The target is the anti-sigma factor antagonist from Streptomyces.

Target sequence: MHAPPVVDETALHVTTDVPSPDGRVCVTVRGELDISTAPALERALRTAVGRAAGRVDLDLEGAAFCDCSGLNALLTARRRARERGGTLTIRSAGPAVRHLLTATGTWPLFTPGEPALNHDEQELRNEVVQLRRAMQTRPAIDQARGILMATFAVSPEDAWNVLVRVSQNTNTKLHVLADELIGTAQDGRLPEGFRQQVTAILATLPATTSPPPPPEDEAGR

Starting binder sequence: MKELIKEILKIIEENPDVKTAALKLFYLYREVKANSDDFDEKYVANIVLTGFIYKAGGDKDKDPTDRMIKKLKAVANTKDLKELYKLFKKRLLQ

Folding the sequences together gives this model.
């Protein structure tokens, strides 16, 4: 077993050049961009973005592997660079990084001179936008799931399925439905039509027969 | 872990288009990263997603997908993980 919080030479190596005369900083990355190395990458990019006022070039030719933790680190760094009024671009990338960014529709974000996305890339970008919207409304959705779990004695999975089905049946976006549910639960009653829909949906789901476990034994509290 | 594996299997089986599967797995990975304290769940979700993303990129270089197959094999020590490994390997080698 290795020491997972330590980044070694075979996993990740990040070097940051002295700023060029135009003020841009080049960050060179070698090795693997994965869940264990992404924190070190995030720290290095954060420092470079701060020092260069967001004007950062990445040389990722030596990045032999990249996973979604690596992608998140790159996207976070890009956002921070743009918040500073600068740009974070990829100067060079091997096939691993290029394939990852192309498949997620994010490659043009790092190469602003490239043409508009094709149809498949546009569809993926649209879904990323929808994910971002859902993440922004996540606390309300989580609260609505909790209300359903408490009111109907259902699992978290069943509560999620109920929310999705009601959203589809009423053509109401999940976050709007969640806000309405939160508001009506604070008044002490759920609307009868909603309760009827929930009951009908639960009848179509596999039965949940497990009682809640005792709290003291479950958490070791 | 069992629930995560069921969600992953459902996404893979319901989405023959690799790009669509990769996107749905990306949403699942972000949910796991945000809500799970279990490193093994995060690790498995990362492997599966990354394998599908490499496959979706029109993989002319099989090294990255073979690498993800090996990584999942190395941690497939339960019945559920072995089932996931078999389907994952099959989809990436098509």
């Amino acid at each position: 077993m290795h020491a997972p919080p330590v980044v070694d030479e075979t996993a990740l190596h990040v070097t940051t050049d002295v700023p060029s005369p135009d003020g841009r900083v080049c960050v060179t990355v070698r090795g693997e961009l994965d869940i264990s190395t992404a924190p070190a990458l995030e720290r290095a990019l954060r420092t470079a973005v701060g020092r260069a006022a967001g004007r950062v070039d990445l040389d990722l030719e030596g990045a032999a592997f990249c996973d979604c933790s690596g992608l998140n680190a790159l996207l976070t760094a890009r956002r921070r660079a743009r918040e500073r009024g600068g740009t974070l671009t990829i100067r060079s990338a091997g096939p691993a990084v290029r394939h990852l960014l192309t498949a997620t529709g994010t490659w043009p974000l790092f190469t602003p001179g490239e043409p508009a996305l094709n149809h498949d890339e546009q569809e993926l970008r649209n879904e990323v936008v929808q994910l971002r919207r859902a993440m922004q409304t996540r606390p309300a959705i989580d609260q609505a799931r909790g209300i359903l779990m408490a009111t109907f004695a259902v699992s978290p999975e069943d509560a999620w399925n109920v929310l999705v089905r009601v959203s589809q049946n009423t053509n109401t976006k999940l976050h709007v439905l969640a806000d309405e549910l939160i508001g009506t639960a604070q008044d002490g009653r759920l609307p009868e039509g909603f309760r009827q829909q929930v009951t009908a949906i639960l009848a179509t789901l596999p039965a949940t027969t497990s009682p809640p476990p005792p709290p003291e034994d479950e958490a070791g509290r | 872990m069992k629930e995560l594996i069921k969600e992953i299997l459902k996404i893979i089986e319901e989405n023959p288009d690799v790009k669509t599967a990769a996107l749905k797995l990306f949403y699942l990975y972000r949910e796991v990263k945000a809500n799970s304290d279990d490193f093994d769940e995060k690790y498995v979700a990362n492997i599966v997603l990354t394998g599908f993303i490499y496959k979706a990129g029109g993989d002319k270089d099989k090294d990255p997908t073979d690498r993800m197959i090996k990584k999942l094999k190395a941690v497939a020590n339960t019945k559920d993980l072995k089932e996931l490994y078999k389907l994952f390997k099959k989809r990436l080698l098509q």

Every structure and binding outcome here comes from computation, not measurement.

How does Tyr29Gln, in binder helix 2, alter the interaction with the target, taking the starting design as the reference?

Prediction: The interaction is diminished. A smaller, polar amide replaces an aromatic ring, but neither design docks reliably, so contacts cannot explain the loss.

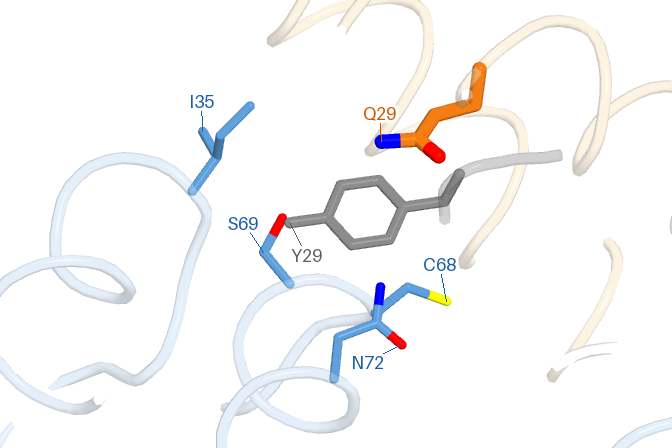
Tyr29Gln, with the old side chain gray, the new one orange, and target residues Ile35, Cys68, Ser69 and Asn72 blue. Throughout, dashed lines are the polar contacts of just the one model drawn; a bond that most other predictions lack is treated as absent in the text.

True or false: Tyr27Phe+Leu49Lys would outperform the reference in predicted binding.

Prediction: False, it would underperform. Binder helix 2 loses a hydroxyl, and helix 3 trades a hydrophobic side chain for a charged one. The binding position remains uncertain, and neither edit can be singled out.

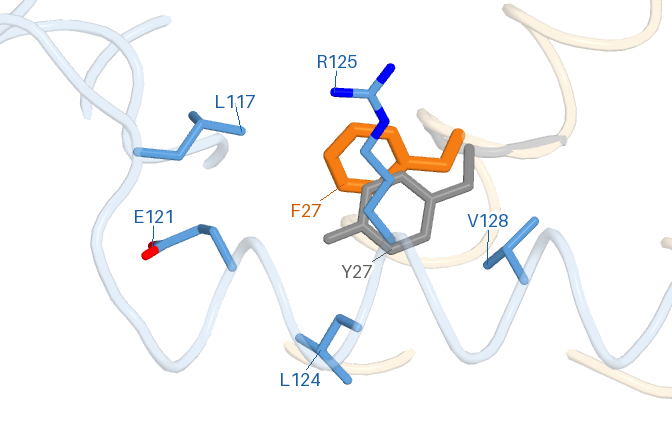
Tyr27Phe with target Leu124, Arg125 and Val128, the old binder overlaid on the new pose.

Does Phe26Ile+Asn46Tyr+Tyr54Arg give better predicted affinity than the reference has?

Prediction: No, poorer affinity. Binder helix 2 loses a ring, while helix 3 gains one and exchanges another for a positive charge. No dependable pose shows why this hurts.

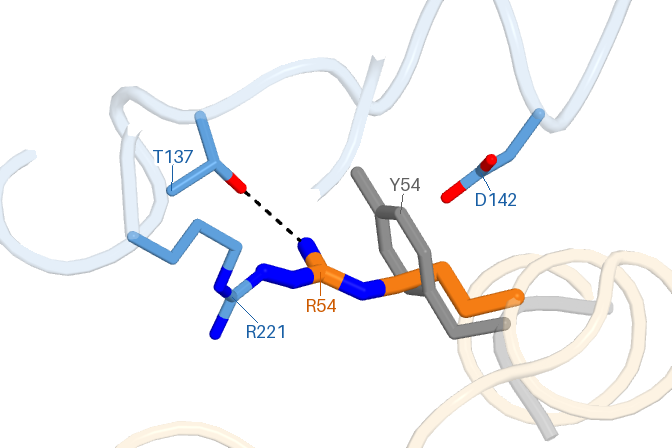
Tyr54Arg in overlay, with target Thr137, Asp142 and Arg221.

Is Asn46Ile+Thr50Asn a gain, a loss or neutral for predicted binding?

Prediction: Loss. One turn of binder helix 3 gives up a hydrogen-bonding amide and the next acquires one. Their target partners, if any, are unresolved.

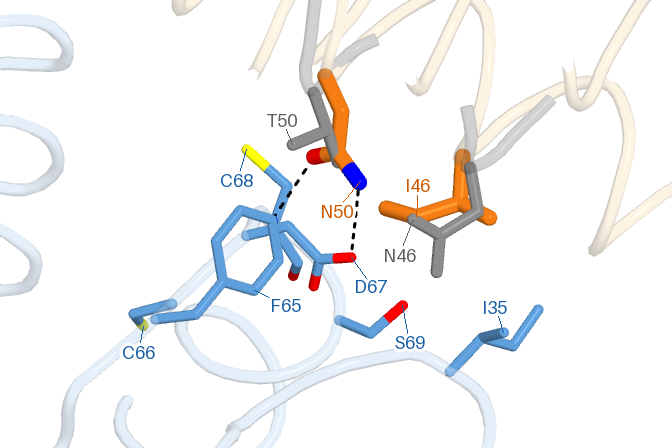
Asn46Ile+Thr50Asn with target Ile35 and Phe65 through Ser69.

How does Asn46Tyr+Met68Val alter the modelled interaction?

Prediction: It is diminished. Binder helix 3 gains a bulky ring, and helix 4 swaps flexible methionine for short, branched valine. Docking is too uncertain to reveal a cause.

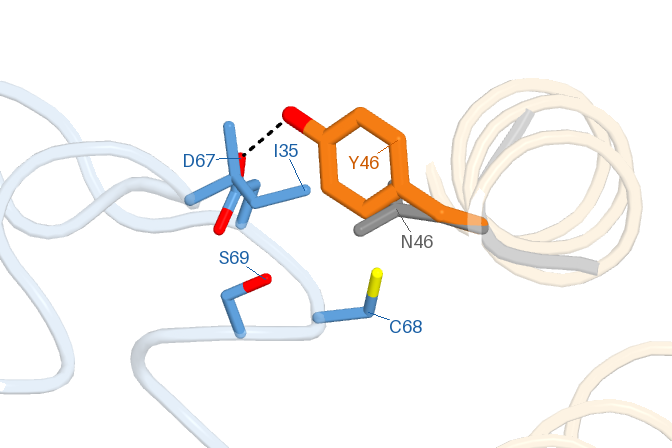
Asn46Tyr in overlay, with target Ile35, Asp67, Cys68 and Ser69.

True or false: Tyr27Ile would outperform the reference in predicted binding.

Prediction: False, the two would roughly tie. The isoleucine in binder helix 2 finds no lasting target partner, and the tyrosine's contacts are unknown. The starting design remains the reference.

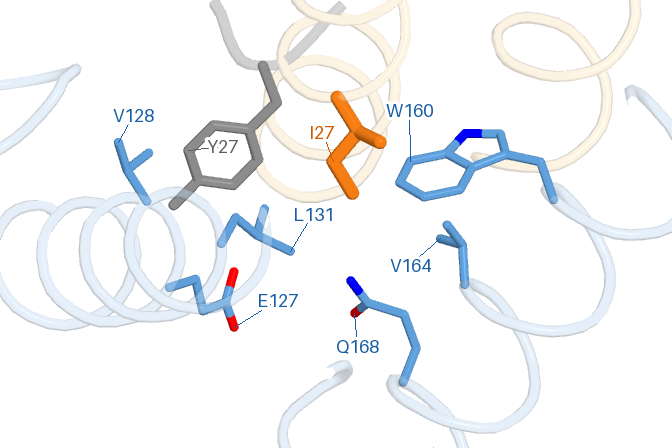
Tyr27Ile with target Glu127, Val128, Leu131 and Trp160.

Does Thr50Phe+Arg67Ile improve predicted affinity over the reference?

Prediction: No, affinity is poorer. Binder helices 3 and 4 both become more hydrophobic, yet the mutant settles into no convincing position on the target.

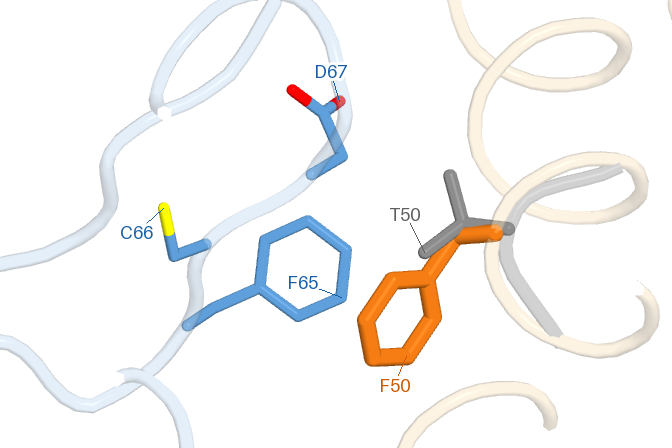
Thr50Phe in overlay, with target Phe65, Cys66 and Asp67.

Is Arg30Phe+Asn46Leu+Ile53Tyr a predicted gain, loss or neutral change?

Prediction: Loss. Binder helix 2 trades a charge for a ring, while helix 3 loses an amide and gains a phenol. Contacts are unresolved. Every mutant replacing binder Asn46 has fared worse, though always alongside other edits.

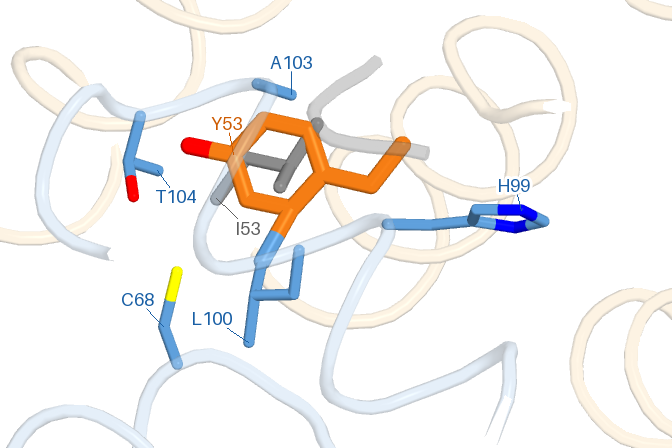
Ile53Tyr with target His99, Leu100, Ala103 and Thr104.

What does Tyr54Ile+Arg67Asn do to the modelled interaction?

Prediction: The interaction is diminished. A ring leaves binder helix 3 and a positive charge leaves helix 4, with no trustworthy pose to explain the result.

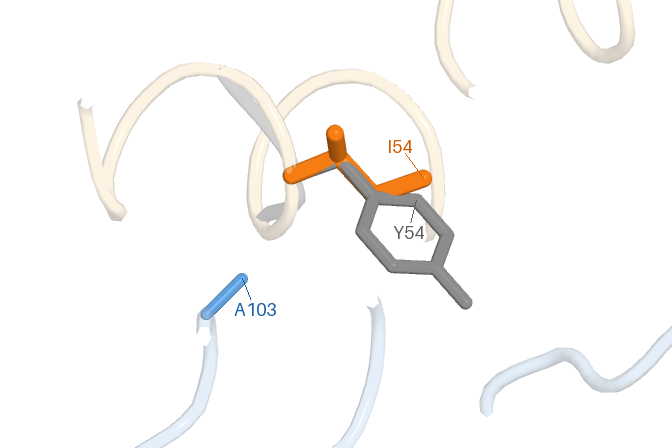
Tyr54Ile in overlay, with target Ala103.

True or false: Tyr27Phe+Tyr29Phe+Lys33Met would outperform the reference in predicted binding.

Prediction: True, and this mutant becomes the reference. Binder helix 2, previously without a clear placement, now has defined partners. Its Phe27 rests against target Leu124, Arg125 and Val128, its Phe29 against target Cys68 and Asn72, and its Met33 against that same asparagine.

Removing two hydroxyls and a charge plausibly makes this face easier to bury. No single edit earns the credit, and Tyr27Phe also appears in the losing pair with Leu49Lys.

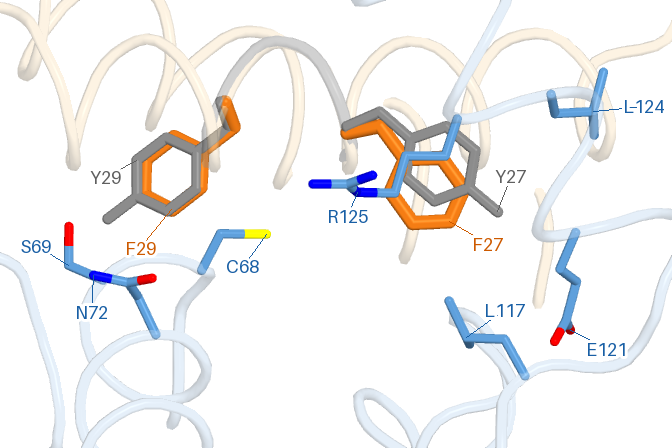
Tyr27Phe+Tyr29Phe in overlay, with target Cys68, Asn72, Leu124 and Arg125.

Does Asp61Phe give better predicted affinity than the new reference has?

Prediction: Yes, far better, and the edit is carried forward. In this binder loop, aspartate has no consistent partner, whereas phenylalanine lies against target Pro95 and His99. That histidine also gains a hydrogen bond to the backbone of binder Ile53 and loses its contact with binder Asp59.

Since the edit stands alone, the gain belongs to it. Proline and histidine rings both offer good surfaces for an aromatic side chain, which probably helps anchor the loop.

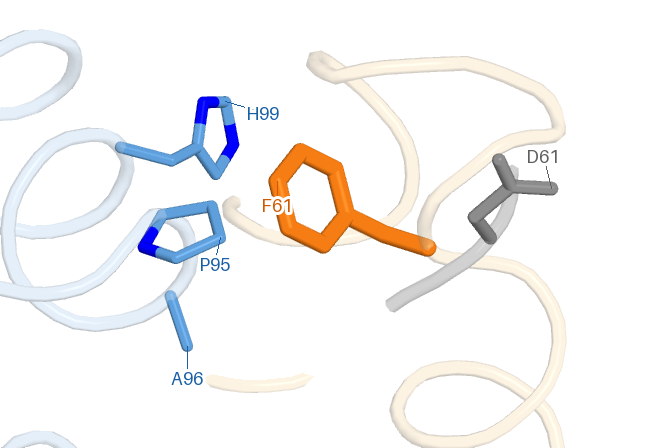
Asp61Phe in overlay, with target Pro95, Ala96 and His99.

Is Met33Ser+Arg67Ile a gain, a loss or neutral for predicted binding?

Prediction: A large loss. In binder helix 2, the short serine only grazes target Asn72, where methionine packs. In helix 4, isoleucine keeps neither arginine's salt bridge to target Glu32 nor its contact with target Phe65.

The binder shifts, separating its Phe26 from target Thr104 and breaking its Ile53 backbone bond to target His99. Reduced packing at binder position 33 may contribute, but the pair does not isolate it. The reference stands.

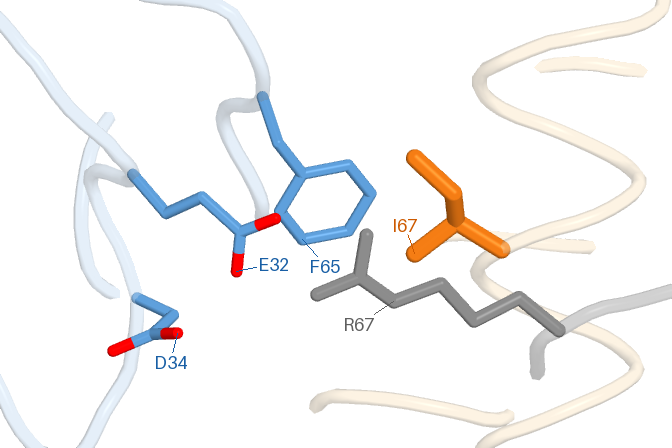
Arg67Ile with target Glu32, Asp34 and Phe65.

How does Glu3Asn+Leu28Val+Phe29Tyr alter the modelled interaction?

Prediction: It is greatly diminished. Binder position 3, in helix 1, loses a faint contact with target Met135, and position 28, in helix 2, loses similarly light ones with target Val128 and Arg132. Binder Tyr29 keeps target Cys68 but loses Asn72.

The pose moves, and binder Asn46 loses a hydrogen bond to target Ser69. The restored hydroxyl may be awkward to bury, although the other edits could share the blame.

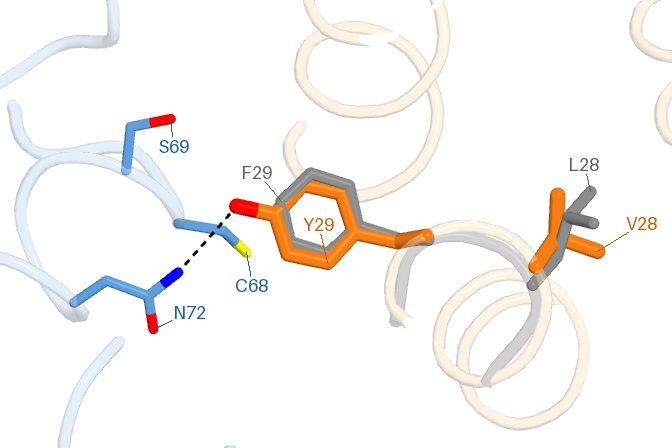
Leu28Val+Phe29Tyr in overlay, with target Cys68, Ser69 and Asn72.

True or false: Lys2Tyr+Lys6Met+Phe61Thr would outperform the reference in predicted binding.

Prediction: False, it would fall far short. In binder helix 1, previously unengaged position 2 now meets target Arg145 and Trp160, while position 6 leaves target Met135 for Ile141 and Leu174. In the binder loop, threonine loses the ring's hold on target Pro95 and His99.

As the binder moves, its Phe29 and Met68 reach target Ser69 and Asp67 respectively, and its backbone bond to target His99 passes from Ile53 to Tyr54. Binder Phe39 leaves target Ile35, and binder Asn46 loses its bond to the target Cys68 backbone. The new contacts apparently cannot compensate for the lost ones, including the loop anchor.

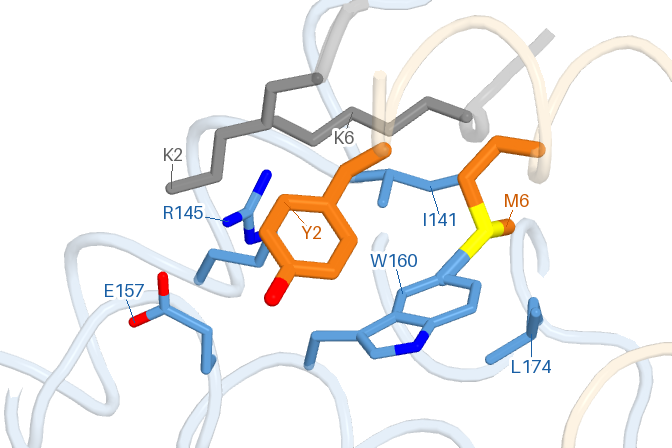
Lys2Tyr+Lys6Met in overlay, with target Ile141, Arg145, Trp160 and Leu174.

Does Leu49Ala+Arg67Ser improve predicted affinity over the reference?

Prediction: Yes, and this mutant becomes the reference. In binder helix 3, alanine only brushes target Cys68, where leucine packs. In helix 4, serine gives up the salt bridge to target Glu32 and the contact with target Phe65.

Meanwhile, binder Phe26 gains target Cys68, and binder Phe29 gains target Ser69. The smaller alanine may let these rings settle closer, though neither edit is tested alone. The salt bridge is evidently dispensable in this setting.

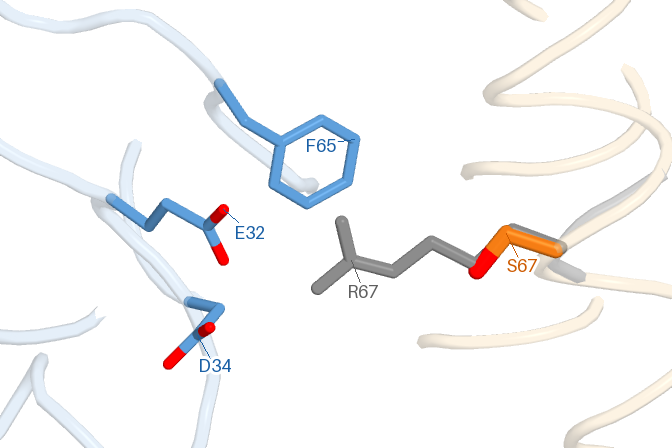
Arg67Ser with target Glu32, Asp34 and Phe65.

Is Phe26Ile+Phe61His a predicted gain, loss or neutral change?

Prediction: A large loss. In binder helix 2, Phe26 spans target Cys68, Leu71, Thr104 and Thr106, but isoleucine reaches only Thr104. In the binder loop, Phe61 covers target Pro95, Ala96 and His99, but the smaller, more polar histidine retains only His99. Thinner packing at either site could explain the drop.

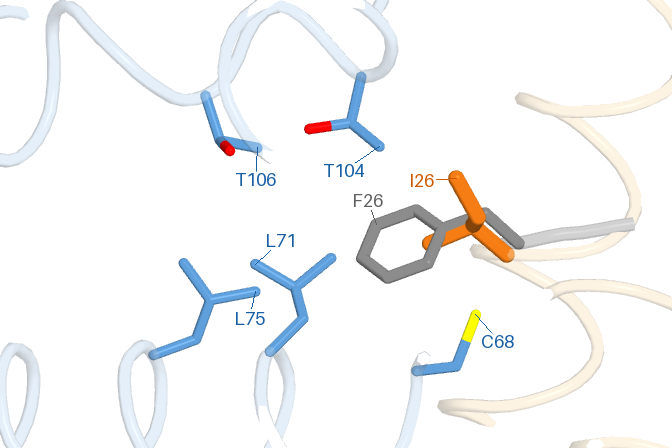
Phe26Ile with target Cys68, Leu71, Leu75, Thr104 and Thr106.

The best design in the series carries Tyr27Phe+Tyr29Phe+Lys33Met+Leu49Ala+Asp61Phe+Arg67Ser. It is predicted to bind far better than the start, with a confidently modelled interface.

Its sequence: MKELIKEILKIIEENPDVKTAALKLFFLFREVMANSDDFDEKYVANIVATGFIYKAGGDKFKDPTDSMIKKLKAVANTKDLKELYKLFKKRLLQ

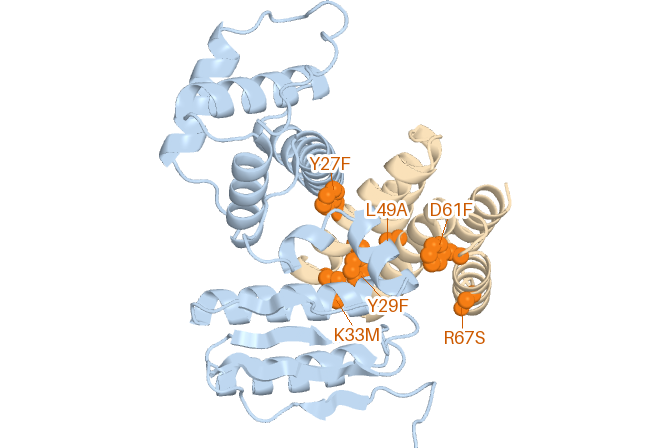
The whole final complex, with the target pale blue, the binder pale orange and side chains that differ from the start as orange spheres.

The predictions favor a binder with a nonpolar, aromatic face on helix 2: Phe26 and Phe29 around target Cys68, Phe27 against target Leu124 and Val128, and a long Met33 reaching target Asn72. The clearest single preference is for phenylalanine at binder position 61, beside target Pro95 and His99. Small side chains at binder positions 49 and 67 are favored as a pair.

Unchanged residues complete the modelled interface, although their individual contributions are untested. Binder Asn46 and Thr50 supply compact hydrogen-bonding groups to the target's Asp67 to Ser69 stretch. Binder Ile53 packs against target Leu100 and Thr104, binder Tyr54 against target Phe65, Ala96 and His99, and binder Glu7 forms a salt bridge with target Arg132.

On the evidence of combined edits, the predictions disfavor replacing binder Asn46, shrinking its Phe26, Met33 or Phe61, or restoring the hydroxyl at position 29. They also disfavor picking up contacts elsewhere at the cost of displacing this packed, hydrogen-bonded core.